User: The target is UPF0102 protein ET996_03845, from Actinomycetes.

Target sequence: MCARRWQMTHGVSDRRETGVSGEDIAAVHLARRGWLIVARNWRCRSGEIDIIARDPDGVLVVVEVKTRRGLGFGDPLESLTYAKVRRLKGLAMEWVRSQEDAVGPVRLDAIGVLLDADAAPRLRHVRNLEQP

Starting minibinder: QSLEEFLRDLINLFKIAIRNIEDFRKEDEENGGGSESREKKEERFLKQVILLFEEKIVKYEKENQ

Backbone model:
Amino acid sequence: MCARRWQMTHGVSDRRETGVSGEDIAAVHLARRGWLIVARNWRCRSGEIDIIARDPDGVLVVVEVKTRRGLGFGDPLESLTYAKVRRLKGLAMEWVRSQEDAVGPVRLDAIGVLLDADAAPRLRHVRNLEQP
Amino acid sequence: QSLEEFLRDLINLFKIAIRNIEDFRKEDEENGGGSESREKKEERFLKQVILLFEEKIVKYEKENQ
Repeated sequence: MCARRWQMTHGVSDRRETGVSGEDIAAVHLARRGWLIVARNWRCRSGEIDIIARDPDGVLVVVEVKTRRGLGFGDPLESLTYAKVRRLKGLAMEWVRSQEDAVGPVRLDAIGVLLDADAAPRLRHVRNLEQP
Repeated sequence: QSLEEFLRDLINLFKIAIRNIEDFRKEDEENGGGSESREKKEERFLKQVILLFEEKIVKYEKENQ
């Protein structure tokens, strides 16, 4: 599965809208594509999961959101290492254990958001971090 | 976060939601619809936006106790 190219986010075109968080932008992006947000900013003693959602096929997905603000260069997802993915998997398993009903298998995704003061935000959605 | 900044963030999120609804309409006109009606897509999207608003309100309340 290839990583998707950067794409412009829908509905954000005003510089004053750059105050909206990258996580909000990611959540709107998923919702627009038929995803159902289950939880945001879920915390346990081990850490935090940014977004938990079901994709349009009903698959439960834990989504890590990385945001870069300003005119700088660089892929916000560059900070996403194997160690971070393993940590995210551990958090996903903790969330699964906290659920009263069985929730099925969980996929790990990442969304990079580039917030530019003078342009609409850009977004890149990388699916299935465990199978690069 | 001040109350004014918080309200501005909510207004901006709402503006983003409105533009997405307008985009759904344009896509429906250009593509003739898909397997799901425009009204169902809009309703599902707006329900998700309401959840985002609720999360932002809870976060603001916790940060300003």

Model: Every structure and binding outcome here is a prediction from a modeled interface, not a measurement.

User: What does D9N/N12G/V49A do to the starting binder?

Model: It is predicted to diminish binding greatly. In the parent, N12 on helix 1 hydrogen-bonds to the backbone of target R16 and rests against target E17 and V20. Binder D9 grazes the target, while V49 on helix 2 makes no lasting contact. The mutant has no reliable docked structure, so the cause is unclear.

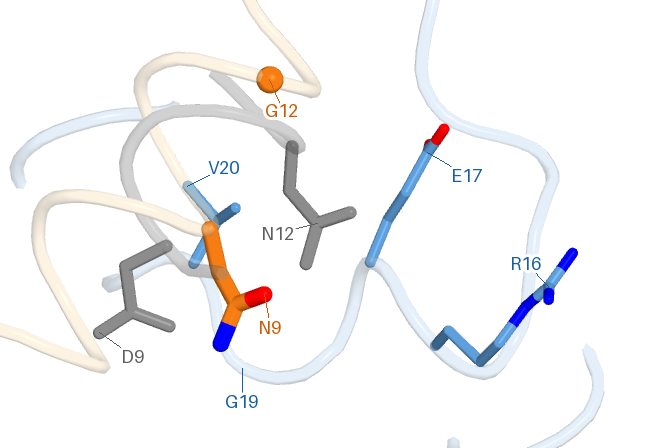
N12G and D9N are overlaid on the parent's pose near target R16, E17, G19 and V20, with old side chains gray, new ones orange and target residues blue. Only one of the repeated predictions is pictured each time, with dashes for its possible hydrogen bonds; the text goes by what most predictions agree on, which may be fewer bonds.

User: What about D23G/F24W/K56T?

Model: This mutant is also predicted to diminish binding sharply, and cannot be placed with confidence. The parent's D23 hydrogen-bonds to target H10, its F24 lies against target R32, and its K56 forms a salt bridge with target D24. Disturbing any of these could matter, and glycine may also loosen the helix.

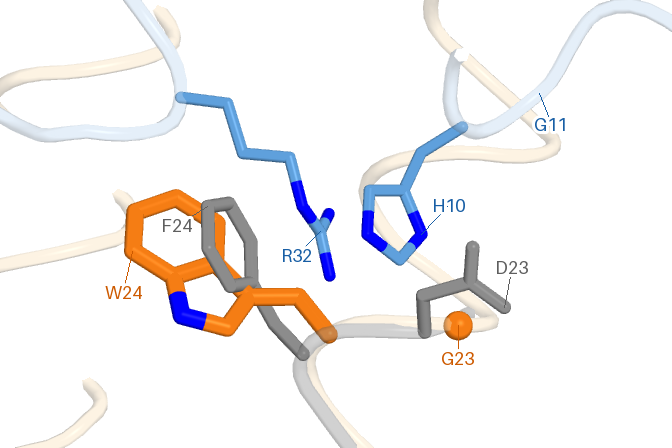
F24W and D23G are overlaid on the parent's pose beside target H10, G11 and R32.

User: And S37E/F53L?

Model: Predicted binding is greatly diminished, with no dependable pose. Neither S37 in the binder's loop nor F53 in helix 2 steadily touches the target, so contacts do not explain it.

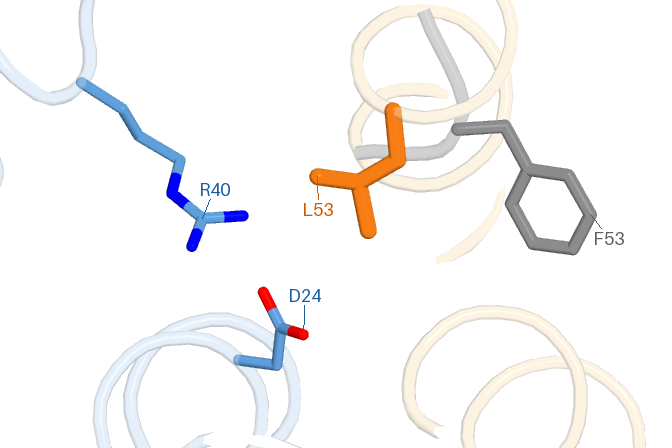
F53L is overlaid on the parent's pose with target D24 and R40.

User: How does D9N/N12G/K15A fare?

Model: It is predicted to boost binding greatly and becomes the parent. Where D9 only grazed the surface, binder N9 hydrogen-bonds to target D24 and the backbone of G19; a neutral amide plausibly suits that acidic neighbor better. Binder G12 gives up asparagine's packing but bonds backbone to backbone with target R16, against which binder A15 and I11 now settle. The old K15 only brushed target E17.

Small side chains may let the helix approach more closely. The first mutant also had D9N/N12G, so the difference lies in adding K15A, keeping V49, or both.

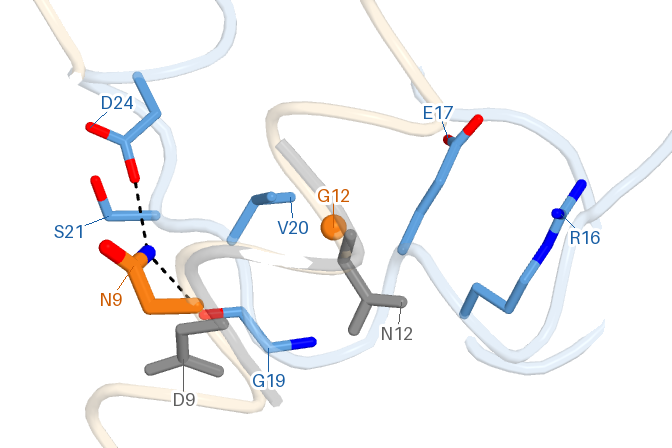
N12G and D9N appear with target R16, E17, G19, V20, S21 and D24.

User: What does R19S/N20L do on this parent?

Model: It is predicted to diminish binding greatly. Binder L20 adds target V28 to the existing R32 contact, but S19 loses arginine's packing with target H10 and salt bridge to E17. Binder positions 11, 12 and 15 also release target R16. Serine is probably too short to replace arginine here.

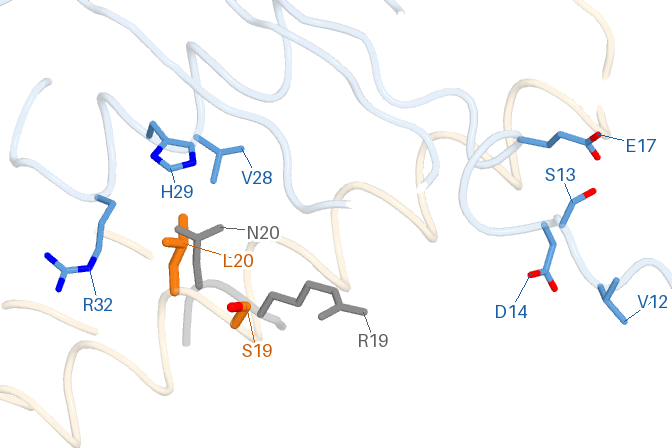
N20L and R19S appear with target residues including E17, V28 and R32.

User: What happens with L13F/R19S/E39I?

Model: Modeled binding diminishes steeply, and no trustworthy pose emerges. The parent's L13 skims target V20 and V28, and its E39 has no stable contact. Losing binder R19 again is a plausible cause, though the substitutions cannot be separated.

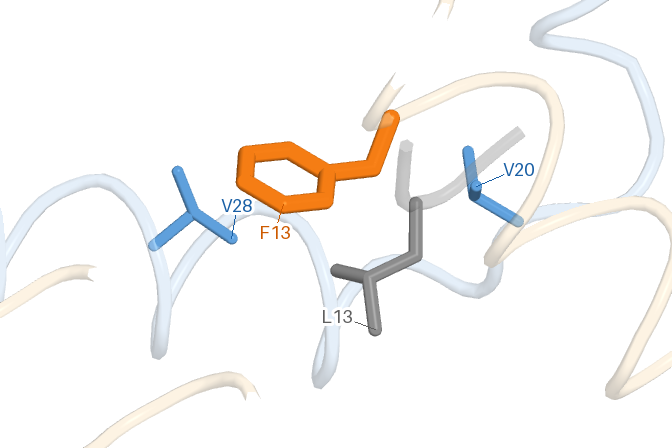
L13F is overlaid on the parent's pose near target V20 and V28.

User: And R8T/F45L?

Model: The pair is predicted to diminish binding severely, leaving the docking uncertain. Binder R8 is peripheral, but F45 nestles against target V28, A31 and R32. Leucine may cover that patch less fully than an aromatic ring.

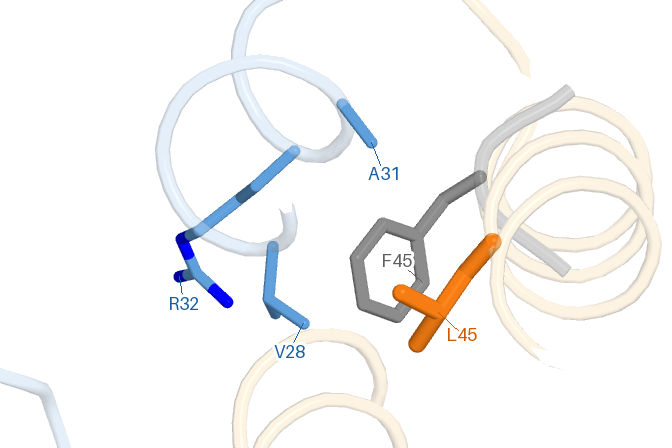
F45L is shown with target V28, A31 and R32.

User: How about D23S/F24H/L52I?

Model: Predicted binding diminishes greatly. Binder S23 gains a hydrogen bond to target H10, and H24 retains the contact with target R32. However, I52 keeps target A27 while losing R40, and the hydrogen bonds from binder N9 to target D24 and binder G12 to target R16 disappear. Those distant losses suggest the binder sits differently.

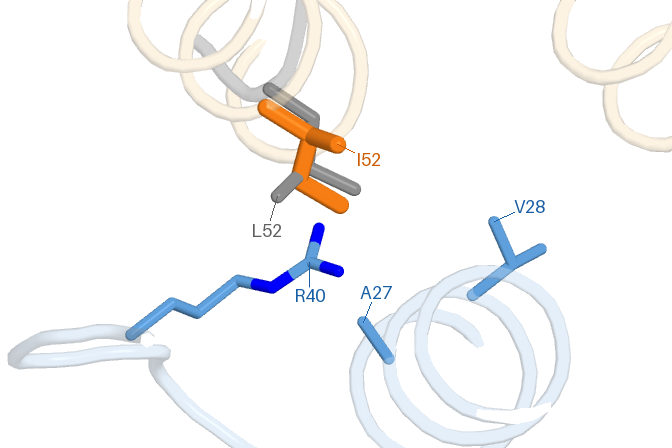
L52I is shown with target A27, V28 and R40.

User: What does N20D/D23S give?

Model: It is predicted to diminish binding. Binder D20 still leans on target R32, and S23 hydrogen-bonds to that arginine and touches target H10, where D23 did little. But binder N9 loses target D24 and L52 loses target A27, which may outweigh the gains.

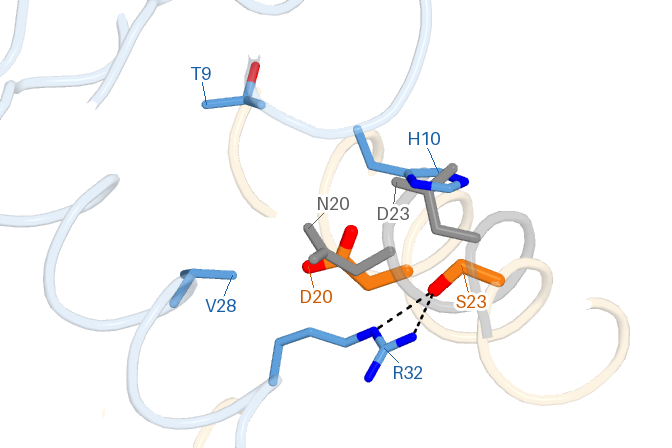
N20D and D23S appear with target T9, H10, V28 and R32.

User: And L13F/D23E?

Model: This mutant is predicted to boost binding and becomes the parent, retaining D9N/N12G/K15A. Binder F13 presses against target D24 and V28, where leucine made only glancing contact. The longer E23 spans target H10 and R32. Binder I16 also gains target I25, while R19 gains target T9 and a hydrogen bond to the H10 backbone.

Both substitutions seem to supply missing reach, though neither is isolated. L13F is evidently tolerated here, which points toward R19S or E39I in its earlier mutant.

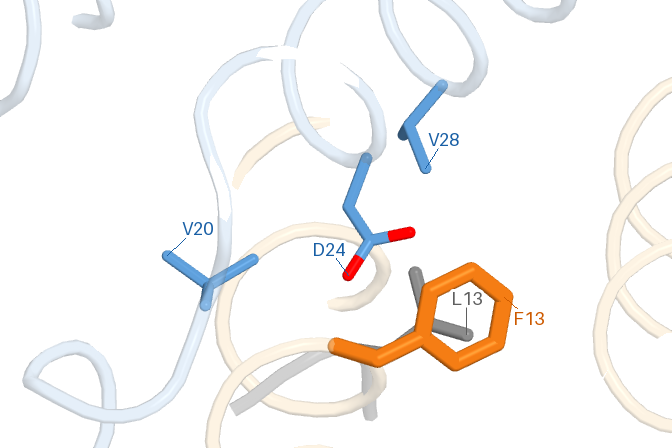
L13F is shown with target V20, D24 and V28.

User: From that parent, what does R19K/L52G do?

Model: It is predicted to diminish binding sharply. Binder R19 hydrogen-bonds to the backbones of target H10 and V12 and pairs with E17, whereas lysine hardly reaches that loop, suggesting charge alone is insufficient. Glycine meanwhile removes binder L52's packing against target A27 and I37. Either loss could be responsible.

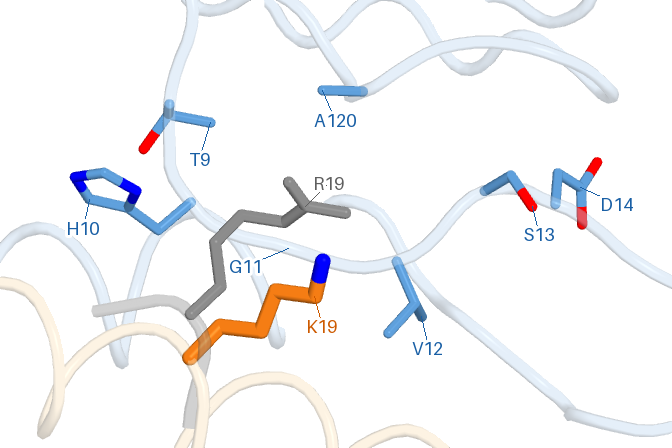
R19K appears beside the target loop from T9 to D14, along with A120.

User: What about I11E/I16L?

Model: Binding is predicted to diminish. Binder E11 still lies against target R16 but forms no salt bridge. Binder L16 keeps target E17, I25 and V28 while losing V20. These modest changes do not reveal which substitution matters.

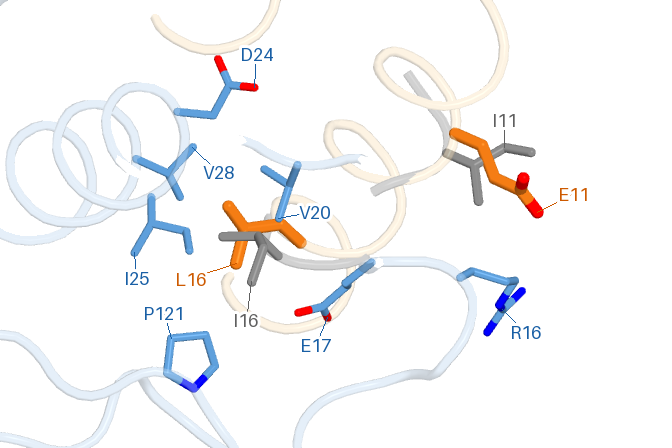
I16L and I11E appear with target residues including R16, E17, V20, I25 and V28.

User: And I11E/R19S/N20L?

Model: This combination is predicted to diminish binding. Binder E11 leaves target R16, and S19 trades arginine's network for a faint touch on target H10. Binder L20 stays against target V28 and R32, and E23 gains a salt bridge to that arginine, apparently without making up the loss.

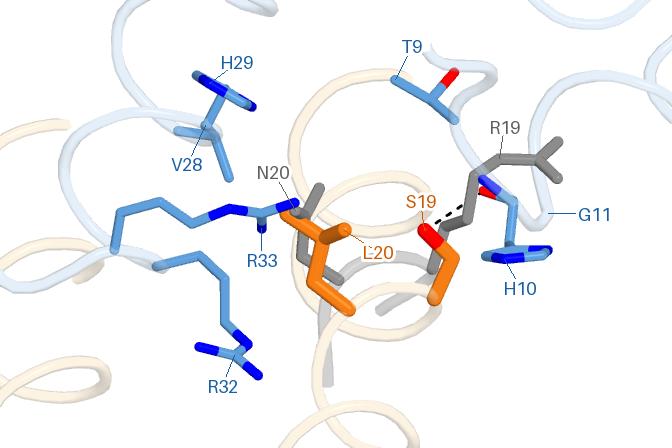
R19S and N20L appear with target residues including T9, H10, V28 and R32.

User: How does I16L/R19S/G34P fare?

Model: Modeled binding diminishes. Binder L16 exchanges target E17 and V20 for D24, S19 disengages, and I11 and G12 lose target R16. Binder loop position 34 has no steady contact either way, so the visible losses lie along helix 1.

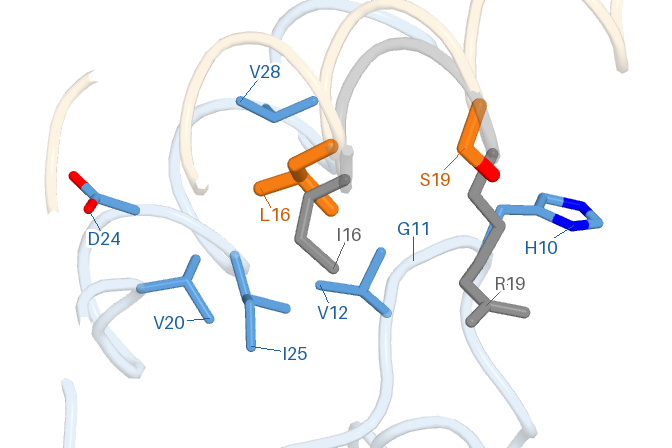
I16L and R19S appear with target residues including H10, V20, D24, I25 and V28.

User: What happens with I18L/G34P/R38S?

Model: It is predicted to diminish binding greatly, with no convincing bound arrangement. None of these binder positions holds the target in the parent, so contacts offer no explanation.

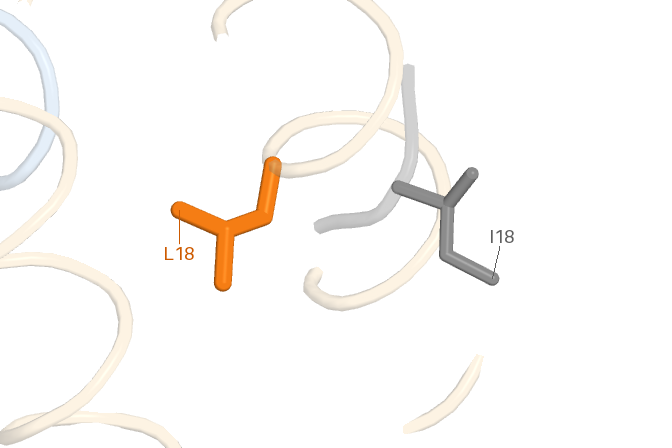
I18L is overlaid on the parent's pose, with no target residue close enough to draw.

User: And A15K/K26S?

Model: Predicted binding diminishes steeply, and the pose is unresolved. The parent's A15 sits against target R16, while its K26 merely brushes target H10. Restoring lysine at 15 may crowd and repel that arginine. This fits the first mutant, which also combined K15 with N9 and G12, though each carries another substitution.

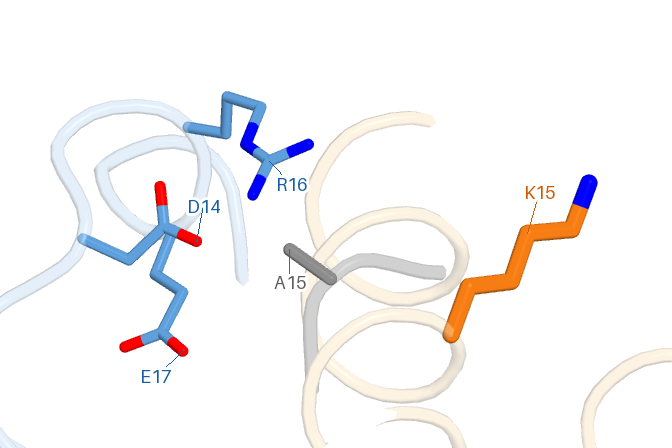
A15K is overlaid on the parent's pose near target D14, R16 and E17.

User: What does I11V/F45V/L52V do?

Model: It is predicted to diminish binding severely, without a credible pose. Each valine shrinks a binder side chain used for packing: I11 against target R16, F45 against target V28, A31 and R32, and L52 against target A27 and I37. The combined loss of nonpolar surface is a likely cause.

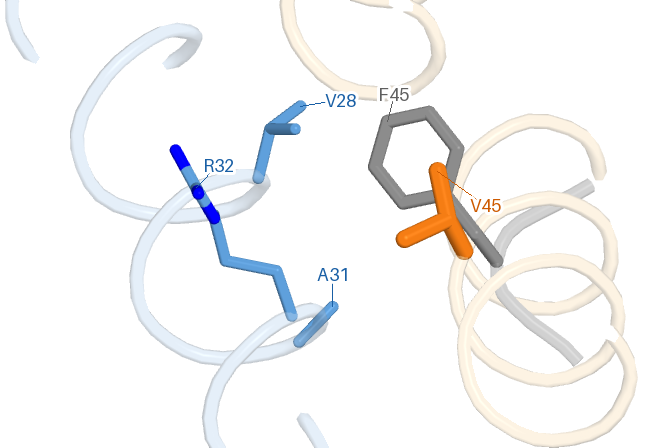
F45V is shown with target V28, A31 and R32.

User: How about I16L/F24M?

Model: It is predicted to leave binding essentially unchanged, so the parent stays. Binder L16 again loses target V20, while M24 lies along target R32 as phenylalanine did. Binder R19 and E23 lose some contact too. Tolerance of I16L here suggests that I11E is the costlier part of I11E/I16L, unless F24M compensates.

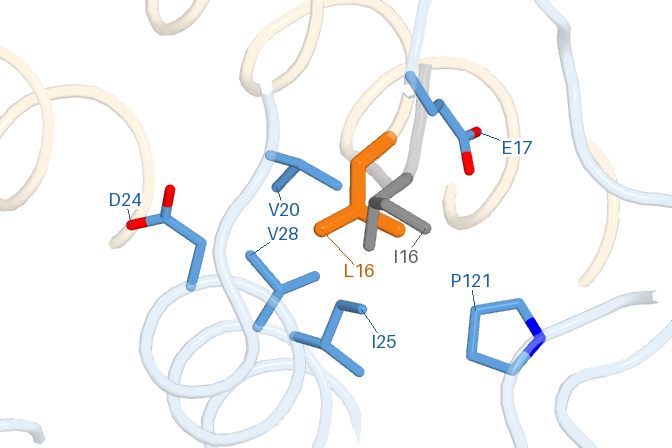
I16L appears with target residues including E17, V20, I25 and V28.

User: Which design is best overall, and what does this target want?

Model: The best carries D9N/N12G/L13F/K15A/D23E, which together are predicted to boost binding greatly over the start, with a confidently modeled interface.

Final sequence: QSLEEFLRNLIGFFAIAIRNIEEFRKEDEENGGGSESREKKEERFLKQVILLFEEKIVKYEKENQ

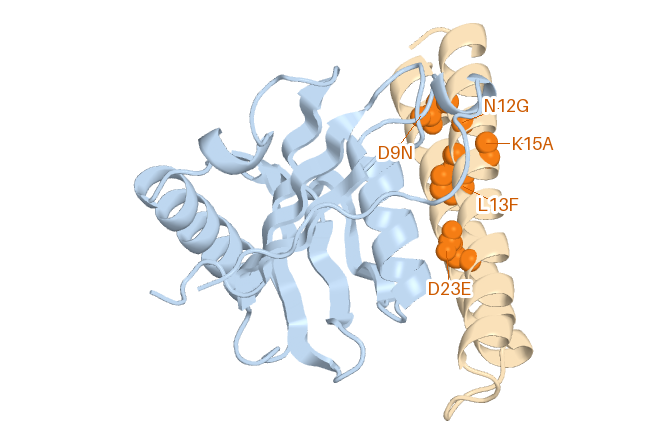
The whole complex shows the target in pale blue and the binder in pale orange, with side chains that differ from the start as orange spheres.

On binder helix 1, the predictions favor a neutral amide at 9 facing target G19 and D24, and small residues at 12 and 15 with isoleucine at 11 around target R16. They favor hydrophobic bulk at 13 and 16 over target V28 and its neighbors, and arginine at 19 to engage target E17 and the nearby loop backbone. Binder N20, E23, F24 and E27 surround target R32, combining packing with a hydrogen bond from N20 and a salt bridge from E27.

On helix 2, they favor large nonpolar residues, F45 and L52, against target A27, V28, A31 and I37. The best model also retains binder Q48's hydrogen bond to the target I37 backbone and K56's salt bridge with target D24.

The predictions argue against replacing binder R19, shrinking F45 or L52, or placing lysine at 15 or glutamate at 11. Even positions away from the interface are not automatically safe to change. Because every mutant combines substitutions, these individual preferences remain inferences.